# Side-chain chemistry at a nanobody interface with Rpo8

A surface that mixes hydrophobic and charged side chains poses a double problem: a binder must cover the nonpolar groups without stranding the charges away from water. We examined such a site on the DNA-directed RNA polymerase subunit Rpo8 from Thermoprotei, using a 117-residue nanobody. All structures and outcomes here were computed, and no affinity was measured.

Target sequence: MSIKVGPNNVVYEGVVKNVEKSLIPQVLIVTVESPDIKTTFDIHKMLKNFEVNDRVRITISKVRPNFKEGVDLVMKGYIVSKKVGEGIYKLIISLWGFLLIVESKSDAIYNLFDYMDEIYFKVEVI

Starting nanobody: EVQLVESGGGLVQPGGSLRLSCAASGGTFSTLAMGWFRQAPGKEREFVAAIRVLIGSTAYADSVKGRFTISADNSKNTAYLQMNSLKPEDTAVYYCAKQDYNFGTDWGQGTLVTVSS

The two are predicted to dock like this:
């Protein structure tokens, strides 16, 4: 498990496993798989700078992270739901109309963030 | 297997209203979005409205903004399309769609809406 947990953020790596069209026009649904973590999120198709099988680093942070403008994907959002079931800790995050879902077998990400916390979501290609 | 059952279509005069319903059954409710599309005779299927069921955010085609409202009732696994101020141009077969993450899109059989005087 390659998750790194700080006081205000979590950072983990994964592989882009799927990119498919949303029912919402111009929007893609991206699935990133990591050891024990599945991350699913919306992105506008013009902002996608990665392909299936790319390795990415994901940051979810209460404070604005450093990022490379024009290169890194960074979006603001807030926690809208926290759920636990069947050994899975699930965070549902609104990216101001777009969706981010983080599902983990570990409670590390789940325990850092509370309902209505404002967060930043960053995706870096590595 | 997920089944989508549309209802509420029919004949209505211009300026009238209809509410379409789309009940989802079967499978696990892991829905990312539910939506409505329509197809008029001789035309391609076009997007009407969608809702992110888990967060409630909505999107609409420009041609229906201000007249149509999509909503969802999680307790009934049902999406609704409230159609107000209907115009003859809204005449079409309306299809419900459901999209689950990593599992693709399921479509209903369609319900006919006819707007005519």
């Amino acid at each position: 498990m390659s998750i790194k947990v700080g006081p205000n953020n979590v950072v983990y790596e994964g592989v882009v496993k799927n990119v498919e069209k949303s029912l919402i026009p111009q929007v893609l649904i991206v699935t990133v798989e990591s050891p024990d973590i599945k991350t699913t999120f919306d992105i506008h198709k013009m902002l996608k700078n990665f392909e299936v099988n790319d390795r990415v680093r994901i940051t979810i942070s209460k404070v604005r992270p450093n990022f490379k403008e024009g290169v890194d994907l960074v979006m603001k959002g807030y926690i809208v739901s926290k759920k636990v079931g069947e050994g899975i800790y699930k965070l549902i995050i609104s990216l101001w109309g777009f969706l981010l879902i983080v599902e983990s077998k570990s409670d590390a990400i789940y325990n850092l963030f509370d309902y209505m916390d404002e967060i930043y979501f960053k995706v870096e290609v590595i | 297997e997920v089944q989508l059952v549309e209802s509420g279509g029919g004949l209505v005069q211009p300026g009238g209203s209809l509410r379409l319903s789309c009940a989802a059954s079967g499978g696990t409710f892991s829905t990312l979005a539910m939506g409505w599309f329509r197809q008029a005779p001789g035309k391609e299927r076009e997007f009407v409205a969608a809702i992110r069921v888990l967060i409630g955010s909505t999107a609409y085609a420009d041609s229906v903004k201000g007249r149509f409202t999509i909503s969802a009732d999680n307790s009934k696994n049902t999406a609704y399309l409230q159609m107000n101020s209907l115009k003859p141009e809204d005449t079409a077969v309306y299809y419900c769609a459901k999209q689950d993450y990593n599992f693709g899109t399921d479509w209903g059989q369609g319900t006919l809406v006819t707007v005519s005087s």

Residues are numbered sequentially along each chain, without an antibody numbering scheme. In the starting model, binder A33, F37, F47, A97 and Q99 gathered around the target loop containing L23 and P25. CDR2 lay against target G97 and L99, and its R52 formed a salt bridge with target D42. Each candidate carried binder mutations made on the template, the best design up to that point, and was compared with it.

## S57Q

S57Q, in CDR2, was annotated as affinity-reducing in the prediction. Serine had hydrogen-bonded to the backbone of target G97, whereas glutamine only rested against that residue. The longer side chain probably placed its polar group beyond the useful distance, and S57 was retained.

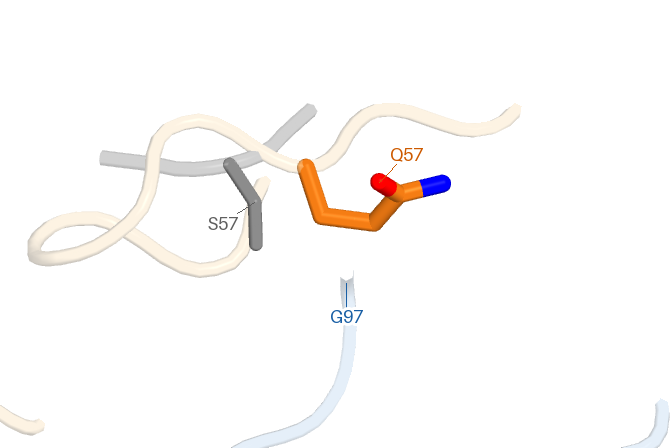
S57Q near target G97, with the old side chain gray, the new one orange and target residues blue, as in all close-ups. In every panel, a dashed line is a polar contact in that particular model; the text counts only contacts that most of the models share.

## I55L, S57R and G104F

Together, I55L, S57R and G104F were predicted to weaken affinity greatly. In the template, CDR2 residue I55 had touched target G97 and L99, S57 had bonded to the G97 backbone, and G104 in CDR3 had no persistent partner. The candidate could not be placed reliably on the target, so no single mutation could be blamed, and all were discarded.

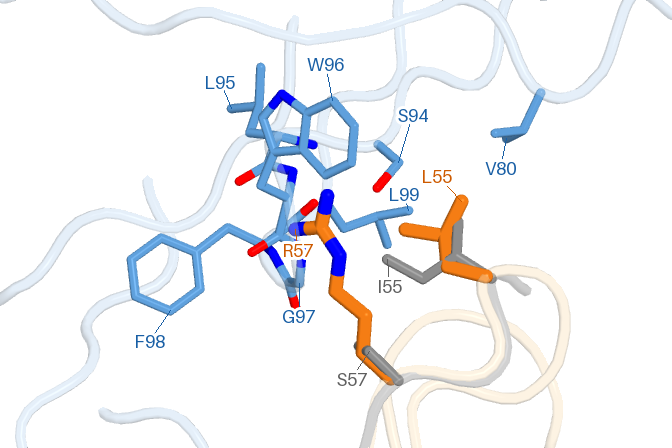
S57R and I55L near target V80, S94, G97 and L99, with the candidate laid onto the template's pose.

## A50L

Our calculations indicated that A50L strongly disfavored complex formation. This CDR2 alanine had only grazed target I24, and with leucine no dependable binding arrangement emerged. A larger side chain may have crowded the target loop or the binder's own residues. Alanine stayed.

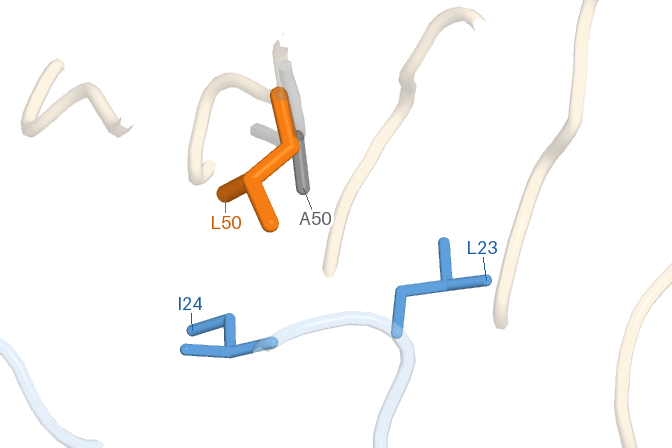
A50L beside target L23 and I24.

## L54E

The expected effect of L54E on affinity was highly beneficial. Leucine at this CDR2 position had lain against target L99; glutamate instead contacted target I92 and formed a salt bridge with K83. Elsewhere, binder I55 reached target V80, binder A59 reached I24, and the backbone of binder F29 bonded to K90, although binder A33 lost its hold on L23. The gain could have come from the charge pair or from this broader reseating. The candidate became the template.

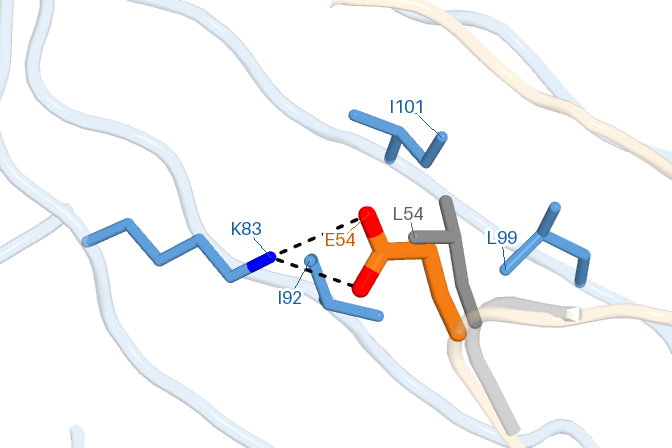
L54E among target K83, I92, L99 and I101.

## R52Y

The complex bearing R52Y was predicted to be looser than that of the template. Arginine had paired with target D42, bonded to the G97 backbone and touched I24 and F98. Tyrosine hydrogen-bonded to target S22 and D42 and contacted I24 and L99, while binder F29, A50 and I55 each lost an interaction. Leaving the D42 carboxylate without a positive partner plausibly contributed, and the mutation was not adopted.

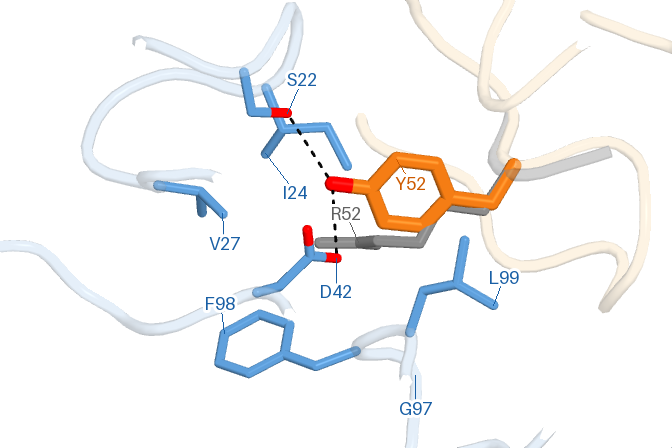
R52Y with target S22, I24, D42, G97, F98 and L99.

## L32R, A33T and G104N

The combination of L32R, A33T and G104N was classed as affinity-enhancing by the prediction. In CDR1, arginine preserved leucine's contact with target I29, extended to L99 and added a salt bridge with D42. Threonine settled against target L23, which alanine had scarcely reached, while position 104 remained unengaged. Binder F103 gained target E20 and I29, although binder F29, I55 and Q99 each gave up an interaction. This comparison could not apportion the credit, and all three mutations entered the template.

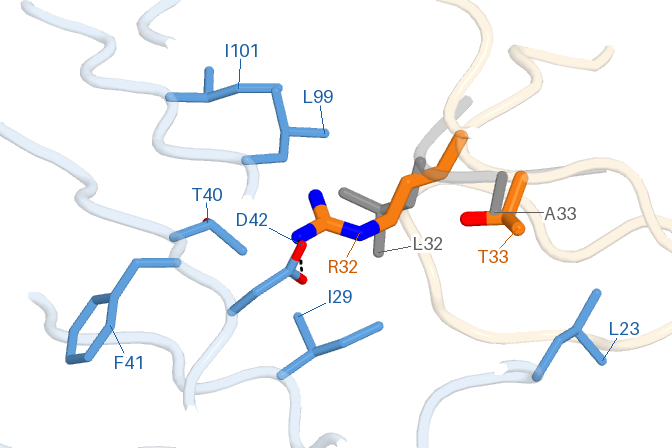
L32R and A33T near target L23, I29, D42 and L99.

## R32Q

R32Q was predicted to weaken affinity for the target substantially. Glutamine still touched target L99 but lost I29 and the salt bridge with D42, and binder R52 let go of target G97 and F98. A neutral amide apparently could not replace the longer, charged side chain. R32 was kept.

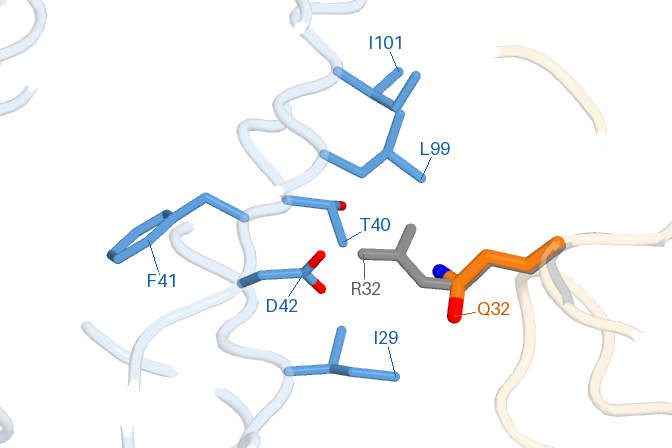
R32Q near target I29, D42 and L99.

## R32L

By our calculations, R32L strongly disfavored complex formation. The restored leucine maintained none of arginine's contacts with target I29, L99 or D42. Because T33 and N104 were still present, this reversion isolated arginine as important to the template, which was left unchanged.

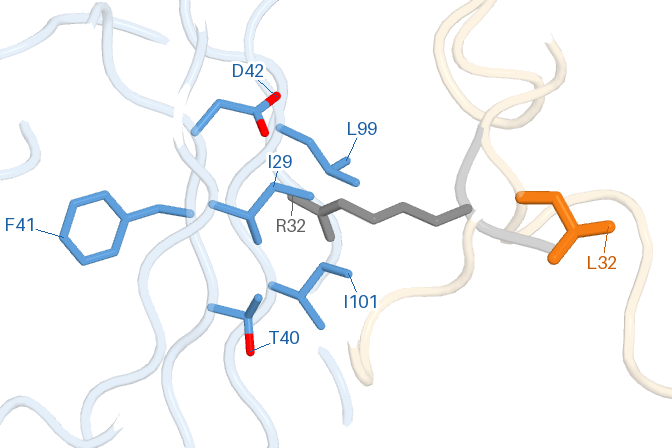
R32L near target I29, D42 and L99.

## I55N

The expected effect of I55N on affinity was severely detrimental. Isoleucine had nestled among target V80, S94, G97 and L99, whereas asparagine merely brushed W96. The binder shifted on the target, and its R52 lost the salt bridge with D42. A polar amide seemed a poor substitute on this largely nonpolar patch, and I55 remained.

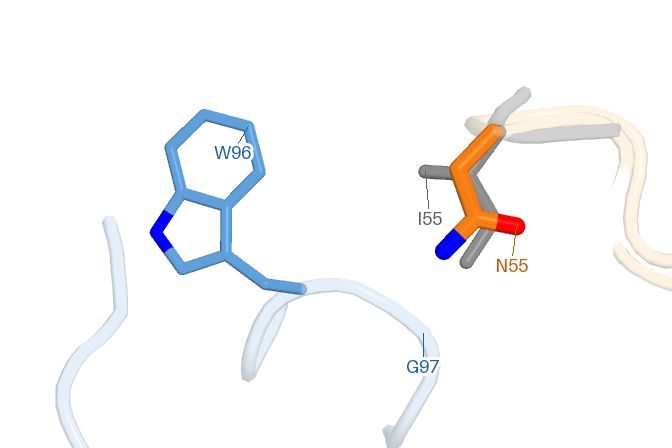
I55N near target W96 and G97, with the old binder laid onto the new pose.

## R32Y

With R32Y, the modelled complex was likely much looser than with the template. Tyrosine formed no lasting contact where arginine had engaged target I29, L99 and D42, and binder R52 again withdrew from target G97 and F98. Aromatic bulk thus appeared no substitute for a flexible, positive side chain, and the candidate was set aside.

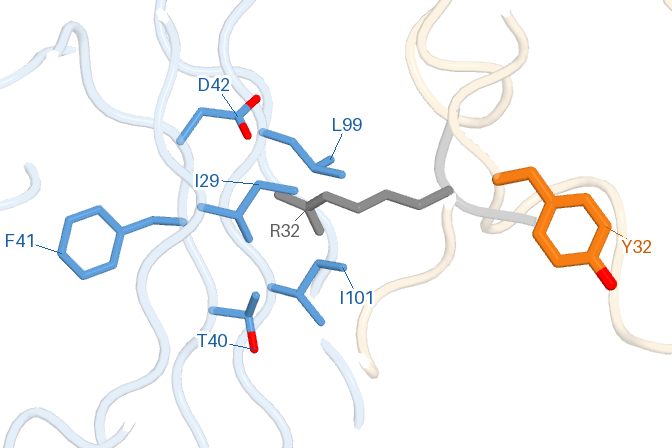
R32Y near target I29, D42 and L99.

## T105V

T105V, in CDR3, was annotated as affinity-neutral in the prediction. Exchanging a hydroxyl for a methyl group turned a marginal approach to target L23 into a definite contact. Several binder residues already surrounded L23, so further coverage may have been worth little. The template kept T105.

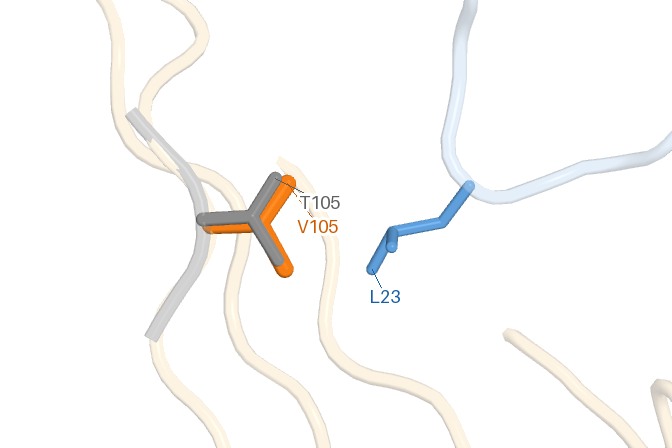
T105V beside target L23.

## E54P

E54P was predicted to leave affinity essentially as it was. Proline gave up the salt bridge with target K83, kept the contact with I92 and added L99. The charge pair was therefore dispensable, at least with proline present. Contact with I92, shared by glutamate and proline but not the original leucine, may better explain the earlier gain. E54 was retained.

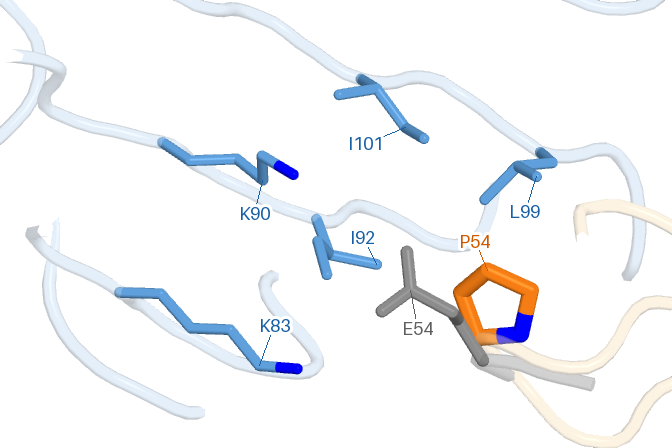
E54P among target K83, I92 and L99.

## R32V, T33I and A50F

Our calculations indicated that R32V, T33I and A50F jointly disfavored complex formation by a wide margin. Valine lost arginine's contacts with target I29, L99 and D42; isoleucine touched target I24 where threonine had touched L23; and phenylalanine, like alanine, met I24. Loss of R32 could have sufficed, given the single substitutions, but the contributions were not separated. None was carried forward.

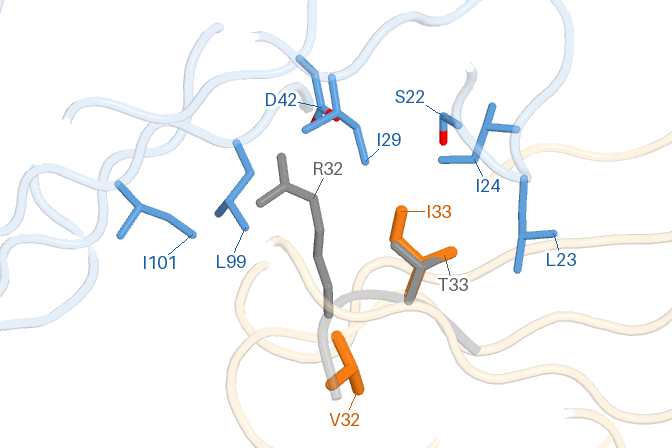
R32V and T33I near target L23, I24, I29, D42 and L99.

## R32Y, I55R and F103L

The combined effect of R32Y, I55R and F103L on affinity was expected to be highly detrimental. They removed the arginine paired with target D42, put a charge on the V80 and L99 patch, and replaced the CDR3 ring that touched target E20, I29 and T40. No credible pose was obtained. R32Y had already fared badly alone, so little could be inferred about the others, and the template stood.

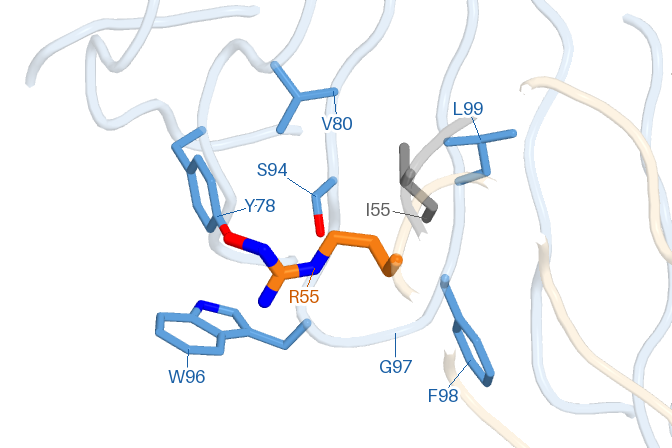
I55R near target V80, S94, G97 and L99.

## R52Y in the presence of R32

On this template, R52Y was predicted to give a tighter complex. Tyrosine surrendered arginine's salt bridge with target D42 and its bond to the G97 backbone, but hydrogen-bonded to D42, kept I24 and F98, and added L99. Binder I55 lost contact with target G97.

The same mutation had been unfavorable before L32R, A33T and G104N were introduced. Most plausibly, binder R32 now supplied the countercharge for target D42, freeing position 52 to cover nonpolar surface with a ring. The mutation was adopted.

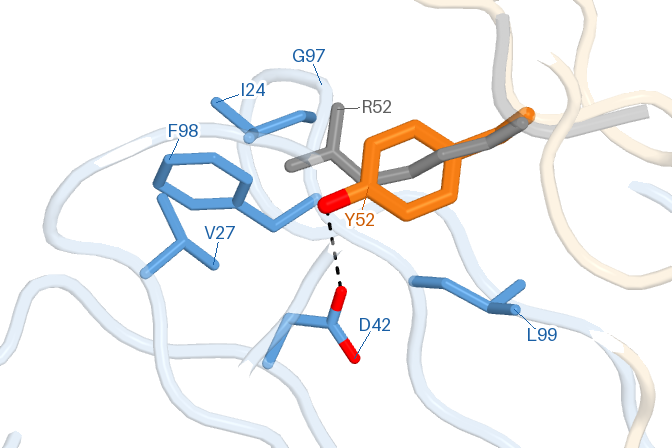
R52Y with target I24, D42, G97, F98 and L99.

## The resulting design and the preferences of the site

The best design overall carried L32R, A33T, R52Y, L54E and G104N. Its interface was modelled with confidence, and it was predicted to bind far better than the starting nanobody.

Final nanobody: EVQLVESGGGLVQPGGSLRLSCAASGGTFSTRTMGWFRQAPGKEREFVAAIYVEIGSTAYADSVKGRFTISADNSKNTAYLQMNSLKPEDTAVYYCAKQDYNFNTDWGQGTLVTVSS

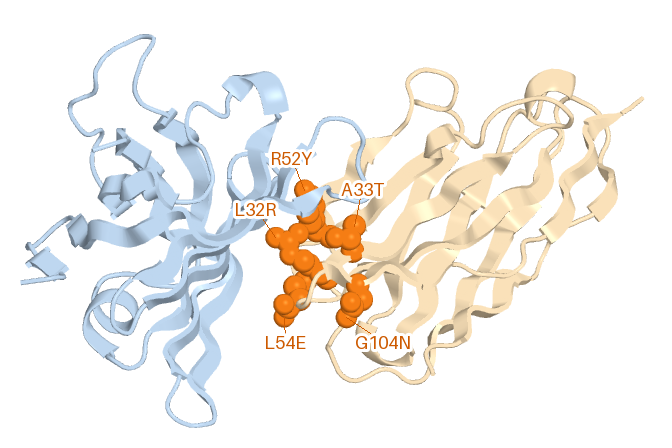
The whole final complex, with the target pale blue, the binder pale orange and side chains that differ from the start as orange spheres.

The predictions favored a positive partner for target D42, best supplied by arginine at binder position 32, which also reached target I29 and L99. With that arginine present, they favored tyrosine at position 52. Elsewhere in CDR2, they preferred isoleucine at 55 against target V80 and L99, serine at 57 for the target G97 backbone, and either glutamate or proline at 54 beside target I92.

The target loop from K21 to P25 was held by binder T33, F37, F47, A50, A59 and A97, with Q99 bonding to its backbone, while binder F103 covered target E20, I29 and T40. Most of these positions were never varied alone, so their ideal side chains remained uncertain, and extra hydrophobic contact from position 105 brought no predicted benefit. The calculations argued against an uncharged residue at 32, added bulk at 50, a polar amide at 55, a longer side chain at 57, and removing R52 while target D42 had no other positive partner.